Fitting a minibinder to a Paenibacillus DUF4178 protein

How does a small protein grip a surface where aromatic rings lie among charged and polar groups? Covering a ring shields it from water, but burying a charge is costly unless it finds a partner. That is the problem posed by the strands and loops of our target, a DUF4178 domain-containing protein from Paenibacillus.

The target sequence: MYSCIHCGSVYLRKTDADKCVDQEVETPLIEVGKLLIDHSYDRETVIRCFSIKKAGHEISYQFEWLEPEGNEWKYVFTVNSNRCLKDHFSEQI

The starting binder, 64 residues long: GSNKITINSFLIPTKSGSYDVKLIVEMPKGLLLEFIFKTKKEADEAIEKIKSLTDKPVEVINHN

Predicted structure:
């Protein structure tokens, strides 16, 4: 049995484990505290990066929403992968 | 990806014998959002918030 040092996935063949090890390992695109606009809903929402953690080959980001009426940061959610950030979130101007 | 939002709800056991509520929200174009709440009431409030942000159909699936 062979395992990937990045994600811990286990393979019967060394060549499969080596392919896993050789996959891209993401690095953070943003810093904690960064403000972004979330375009994934029909309405745009302001989100703030709350934490950044490594999750195998990917980065796990936690964001919080800005509540419109209360000016409060509420509802923490997690998004995995830098692709999701690039595709669905943009920088505030 | 479909043009709908699917909210998958799971009960997650904790050390104390209670349950957290996890929501896996499947957005169009492959975005997955994960929320974790200490109570069903909080999870239900978040579901209603998500519904308020979109005109897309929202399906809620309970996996308990």

Every structure and outcome here is computed rather than measured. Each trial mutates the working design, meaning the best binder so far, and is judged against it.

Q: In the binder's third strand, Leu33 rests on target Phe77, and Glu34 pairs its backbone with that of target Thr78. Briefly, what do Leu33 to Lys and Glu34 to Thr do for binding?

A: They improve predicted binding, and both enter the working design. Lys33 still lies against Phe77, but adds a salt bridge to target Asp38 and hydrogen bonds to target Ser40 and Tyr41. Thr34 keeps the backbone pairing. Lysine plausibly suits this spot by offering carbon to the ring and a charged tip to its polar neighbours, though this trial cannot separate the mutations.

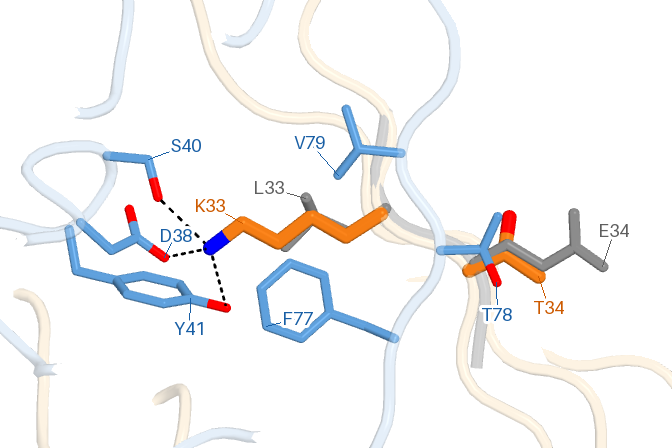
Leu33 to Lys and Glu34 to Thr, with old side chains in gray, new ones in orange, and target residues including Asp38, Ser40, Phe77 and Thr78 in blue. Dashes in these pictures mark polar contacts in a single prediction; the description keeps to bonds found in a majority of the models.

Q: Binder Lys33 and Thr34 hold those contacts, while binder Thr54 and Asp55 hydrogen-bond to target Asp42, and Asp55 also pairs with target Arg43. Does combining Lys33 to Ile, Thr34 to Leu, Thr54 to Tyr and Asp55 to Lys improve binding?

A: No, predicted binding is far worse, and the working design stands. The variant cannot be placed reliably on the target. Lost salt bridges may contribute, but no single mutation can be blamed.

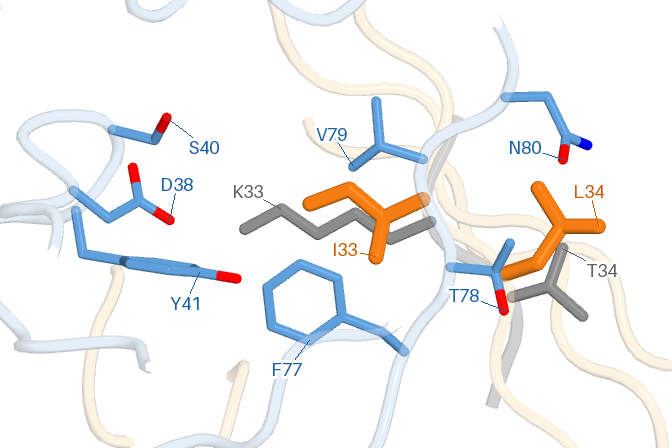
Lys33 to Ile and Thr34 to Leu, with target Asp38, Ser40, Phe77 and Thr78.

Q: Again, binder Lys33 bridges to target Asp38, and binder Thr54 bonds to target Asp42. Do Lys33 to Leu and Thr54 to Lys leave binding unchanged?

A: Yes, it is predicted to be about the same, so neither is kept. Leu33 touches only target Phe77, while Lys54 lies against target Tyr41 and forms a salt bridge with Asp42. Other contacts shift too, with binder Lys56 losing its own bridge to Asp42. Gains and losses may simply cancel.

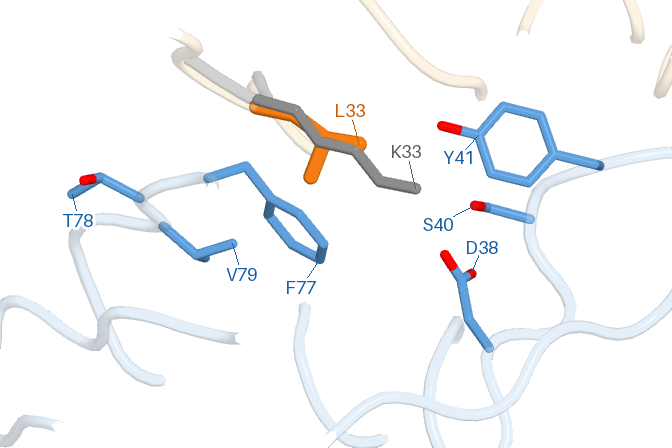
Lys33 to Leu, with target Asp38, Ser40, Tyr41 and Phe77.

Q: Ser52, in the binder's helix, makes a backbone hydrogen bond to target Arg43. Could Ser52 to Glu weaken the interaction?

A: Unlikely; it is expected to stay similar, and Ser52 remains. Glu52 only grazes Arg43, and binder Lys49 loses contact with target Tyr75. An acid placed near an arginine does not necessarily form a salt bridge.

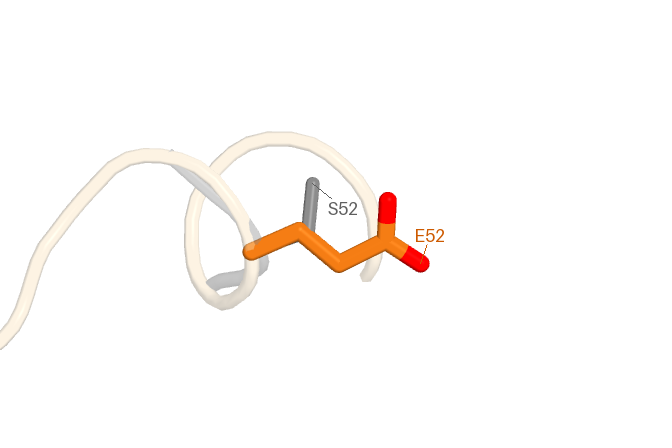
Ser52 to Glu in the binder, with no target residue close enough to be drawn.

Q: Met27, in the binder's second strand, lies against the target's loop residues Ser40 and Tyr41. Is the Met27 to Phe variant worth pursuing?

A: Yes, it is predicted to bind better, and Phe27 joins the working design. It covers the same residues, while binder Lys33 gains contact with target Phe89 and binder Ile5 loses Tyr41. A rigid ring may fit against the tyrosine better than flexible methionine does.

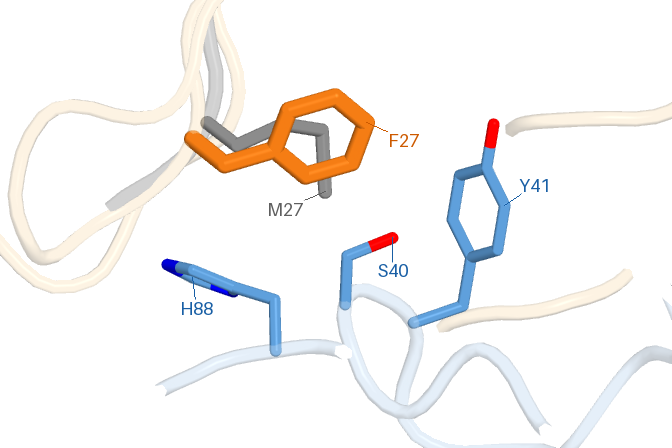
Met27 to Phe, with target Ser40, Tyr41 and His88.

Q: Ala46 in the binder's helix touches target Tyr75, whereas binder Ser2, Lys15 and Asn62 make no lasting target contact. Briefly, how do Ser2 to Pro, Lys15 to Pro, Ala46 to Leu and Asn62 to Asp affect binding?

A: They improve it in the prediction, and all four are carried forward. Leu46 reaches target Trp65 as well as Tyr75, and the others stay off the interface. Filling space beside these rings is a plausible explanation, but the other mutations could help indirectly, for instance through prolines stiffening their loops.

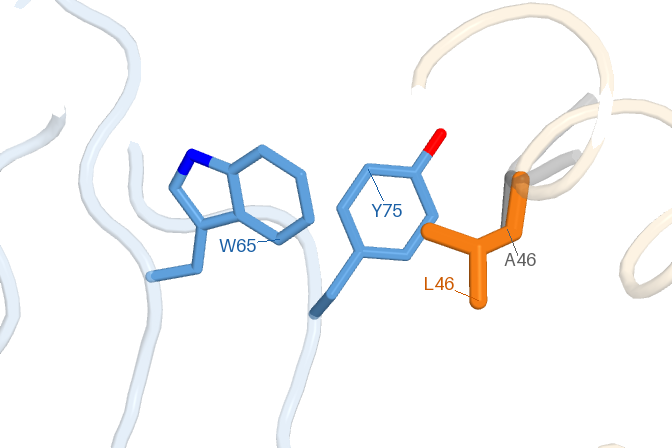
Ala46 to Leu, with target Trp65 and Tyr75.

Q: Binder Pro28 makes a backbone hydrogen bond to target His88, and binder Phe35 sits against target Trp65 and Phe77. Binder Phe37 rests on target Tyr75, which binder Glu45 just brushes. Does combining Pro28 to Val, Phe35 to Tyr, Phe37 to Arg and Glu45 to Asp improve binding?

A: No, computed binding is much worse, and the set is dropped. No dependable bound arrangement emerges. Bringing a hydroxyl and a charge into the aromatic patch may be costly, though the individual effects are unknown.

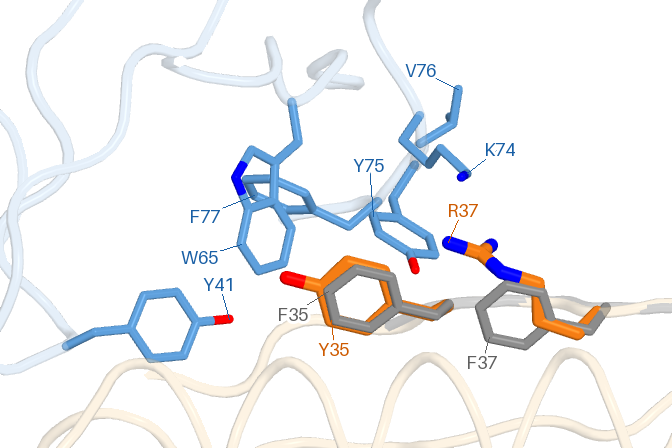
Phe35 to Tyr and Phe37 to Arg, laid onto the earlier design's pose, with target Trp65, Tyr75 and Phe77.

Q: Binder Asp55 makes a backbone hydrogen bond to target Asp42, bringing their negative charges close. Does Asp55 to Lys leave binding unchanged?

A: Yes, the prediction is essentially unchanged, and Asp55 stays. Lys55 keeps the backbone bond but forms no salt bridge, and binder Thr54 loses its hydrogen bond to Asp42, among other shifts. Relief of the repulsion may be offset, or water may already soften it.

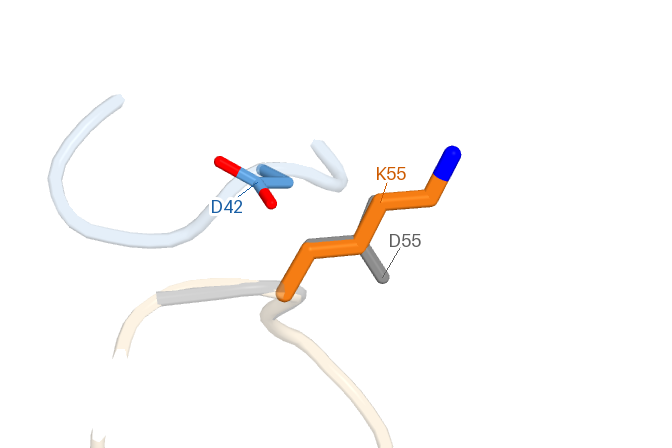
Asp55 to Lys, with target Asp42.

Q: Gly30, at the start of the binder's third strand, only skims target Arg83 and Cys84. Could Gly30 to Ile weaken the interaction?

A: Yes, it is predicted to weaken it, so glycine is retained. Ile30 makes only glancing contact with target Cys84 and His88. The backbone bond to His88 passes from binder Pro28 to Lys29, and binder Lys29 and Leu31 lose their respective contacts with target Asp87 and Phe89. Glycine may allow a backbone shape that a branched residue resists.

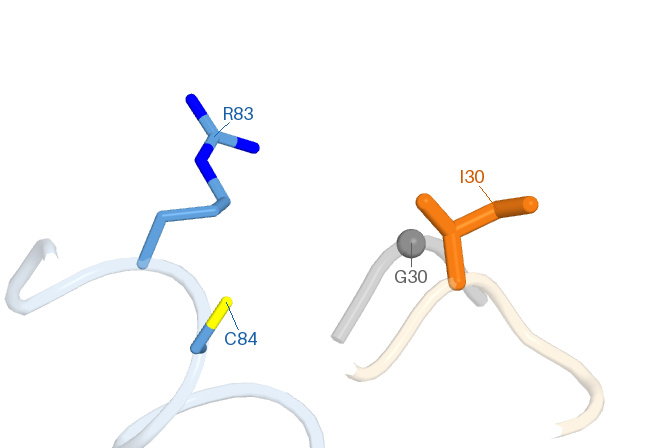
Gly30 to Ile, with target Arg83 and Cys84.

Q: Binder Gly30 and Glu45 hardly meet the target, but binder Lys33 bridges to target Asp38, and binder Ile50 leans on target Tyr41. Is a variant with Gly30 to Ser, Lys33 to Gln, Glu45 to Arg and Ile50 to Tyr worth pursuing?

A: No, it is predicted to bind far worse and is set aside. Its placement is too uncertain to reveal new contacts. Glutamine cannot supply lysine's charge, and tyrosine may crowd position 50, but either explanation is conjecture.

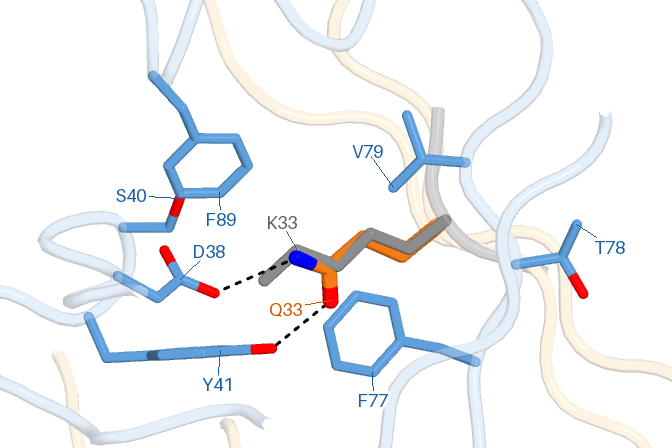
Lys33 to Gln, with target Asp38, Ser40, Phe77 and Phe89.

Q: Phe35, in the binder's third strand, contacts target Trp65 and Phe77, while Glu45 in its helix grazes target Tyr75. Briefly, what do Phe35 to Leu and Glu45 to Ser do to binding?

A: They sharply impair predicted binding, and neither is adopted. Leu35 touches target Val76 and Phe77 but no longer Trp65, while Ser45 remains marginal. Binder Pro28, Lys29 and Leu31 also lose contacts. The missing ring is the likelier cause, although this pair does not isolate it.

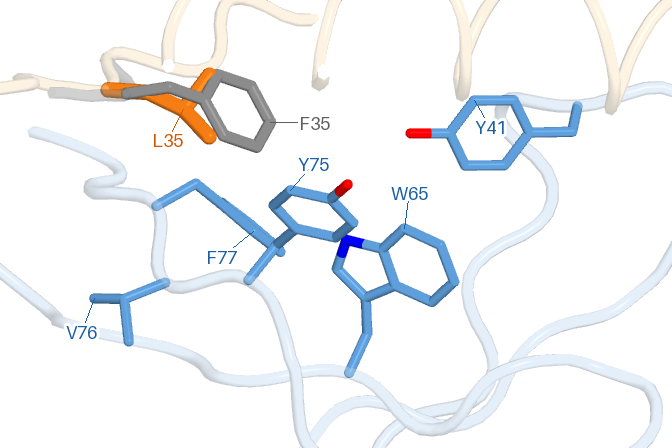
Phe35 to Leu, with target Trp65, Val76 and Phe77.

Q: Binder Phe27 covers target Ser40 and Tyr41, and the binder's loop residue Lys56 forms a salt bridge with target Asp42. Do Phe27 to Asn and Lys56 to Glu improve binding?

A: No, they make modelled binding worse, and the working design is unaltered. Asn27 hydrogen-bonds to Ser40 but gives up Tyr41, and Glu56 sets a negative charge beside Asp42. Lost ring packing, repulsion in place of attraction, or both could be responsible.

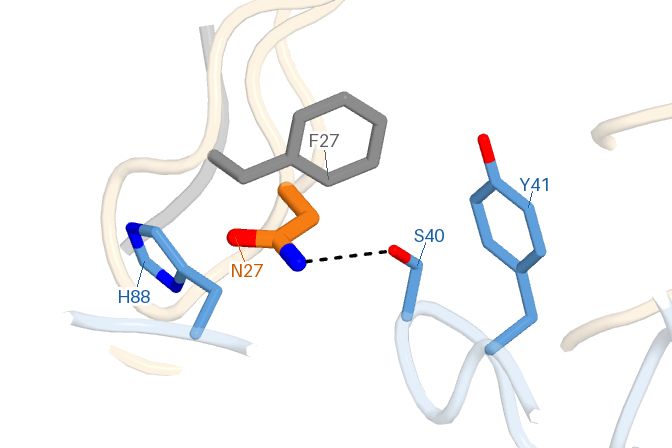
Phe27 to Asn, with target Ser40, Tyr41 and His88.

Q: Binder Thr34 pairs backbone to backbone with target Thr78. Does Thr34 to Glu leave binding unchanged?

A: Yes, computed binding is about the same, and Thr34 stays. Glu34 keeps the pairing and adds a hydrogen bond to target Asn80, without evident benefit. The backbone seems to be what counts here. Since this restores the starting residue, it also suggests that binder Lys33 supplied the gain in the first trial.

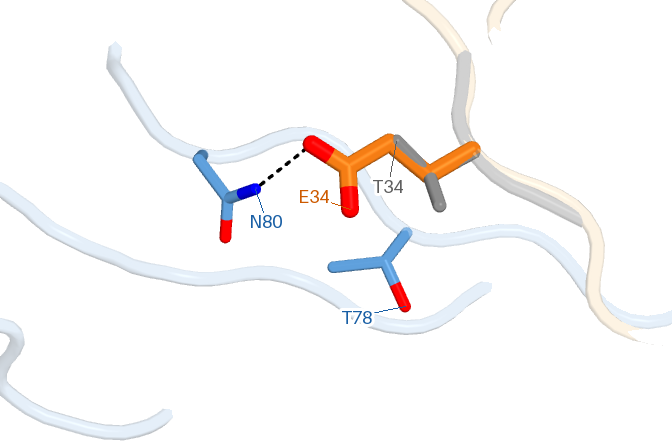
Thr34 to Glu, with target Thr78 and Asn80.

Q: Ile12, in the binder's first strand, has no persistent contact with the target. Could Ile12 to Val weaken the interaction?

A: Unlikely; the predicted interaction stays similar, and Ile12 is kept. Val12 is also off the interface, and the fold presumably tolerates the slightly smaller side chain.

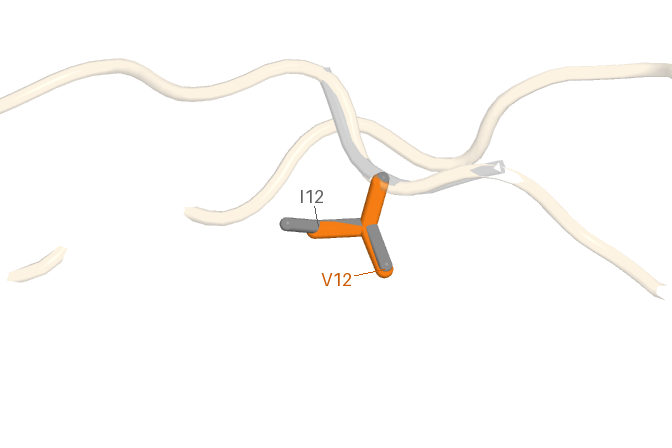
Ile12 to Val in the binder, with no target residue near enough to show.

Q: Consider binder Phe35 again, lying against target Trp65 and Phe77. Is the Phe35 to Gln variant worth pursuing?

A: No, it is expected to bind far worse, so Phe35 remains. Gln35 touches target Val76 instead of either ring, and binder Pro28, Lys29 and Leu31 lose contacts with target His88, Asp87 and Cys84, respectively. This time the effect belongs to position 35 alone. Together with the leucine variant, it suggests that phenylalanine seats this whole stretch of the binder.

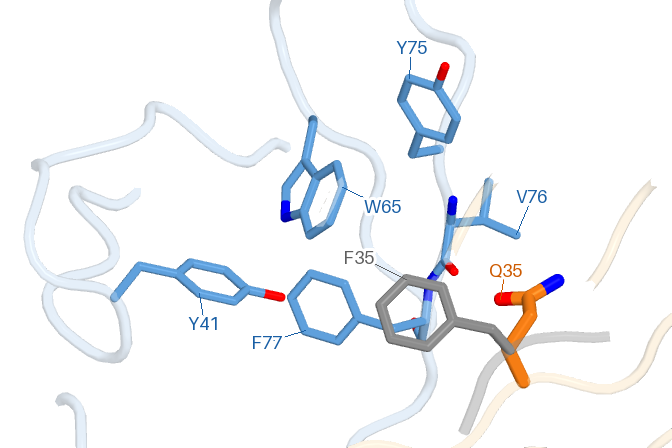
Phe35 to Gln, with target Trp65, Val76 and Phe77.

Q: Leu32, in the binder's third strand, scarcely reaches target Thr78 and Val79. Briefly, what does Leu32 to Phe mean for binding?

A: It has no appreciable predicted effect and is not kept. Phe32 is just as peripheral, although binder Lys33 regains a hydrogen bond to target Tyr41. Side chains alternate faces along a strand, so this ring probably points away from the main contact surface.

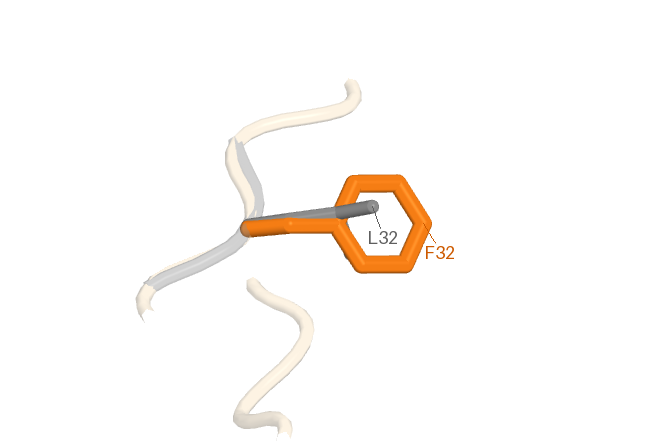
Leu32 to Phe in the binder, with no target residue close enough to be drawn.

The best design overall carries Ser2 to Pro, Lys15 to Pro, Met27 to Phe, Leu33 to Lys, Glu34 to Thr, Ala46 to Leu and Asn62 to Asp. It is predicted to bind far better than the starting binder, with a confidently modelled interface.

Its sequence: GPNKITINSFLIPTPSGSYDVKLIVEFPKGLLKTFIFKTKKEADELIEKIKSLTDKPVEVIDHN

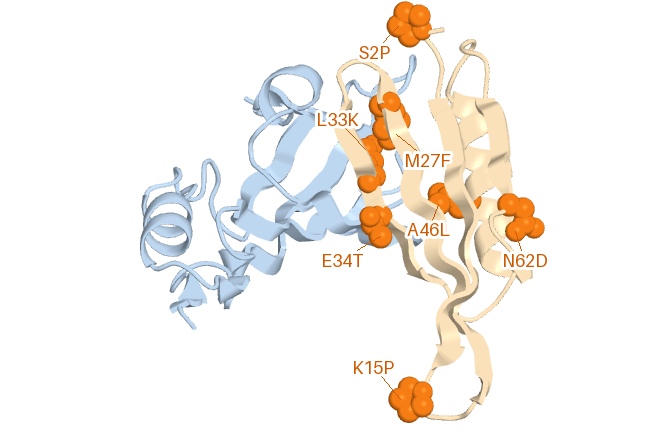
The whole final complex, with the target in pale blue, the binder in pale orange, and side chains that differ from the start as orange spheres.

So what does this target want? The predictions favor a binder strand that pairs with target Thr78 through position 34, where threonine and glutamate both serve, with nonpolar side chains covering the target's rings. The clearest requirement is binder Phe35 against target Trp65 and Phe77, and binder Phe27 helps at target Ser40 and Tyr41. Binder Leu31, Phe37, Leu46, Ile50 and Leu53 complete the packing, though none is tested alone.

Around that core, the predictions favor binder Lys33 reaching across target Phe77 to Asp38. The best design also retains salt bridges from binder Lys49 to target Glu67 and from binder Lys56 to target Asp42, whose separate worth is unknown. The predictions argue against replacing binder Phe35, putting a bulky branched residue at Gly30, or combining a small polar residue at 27 with an acid at 56. They show little reward for an extra ring or a new charge that finds no real partner on the target.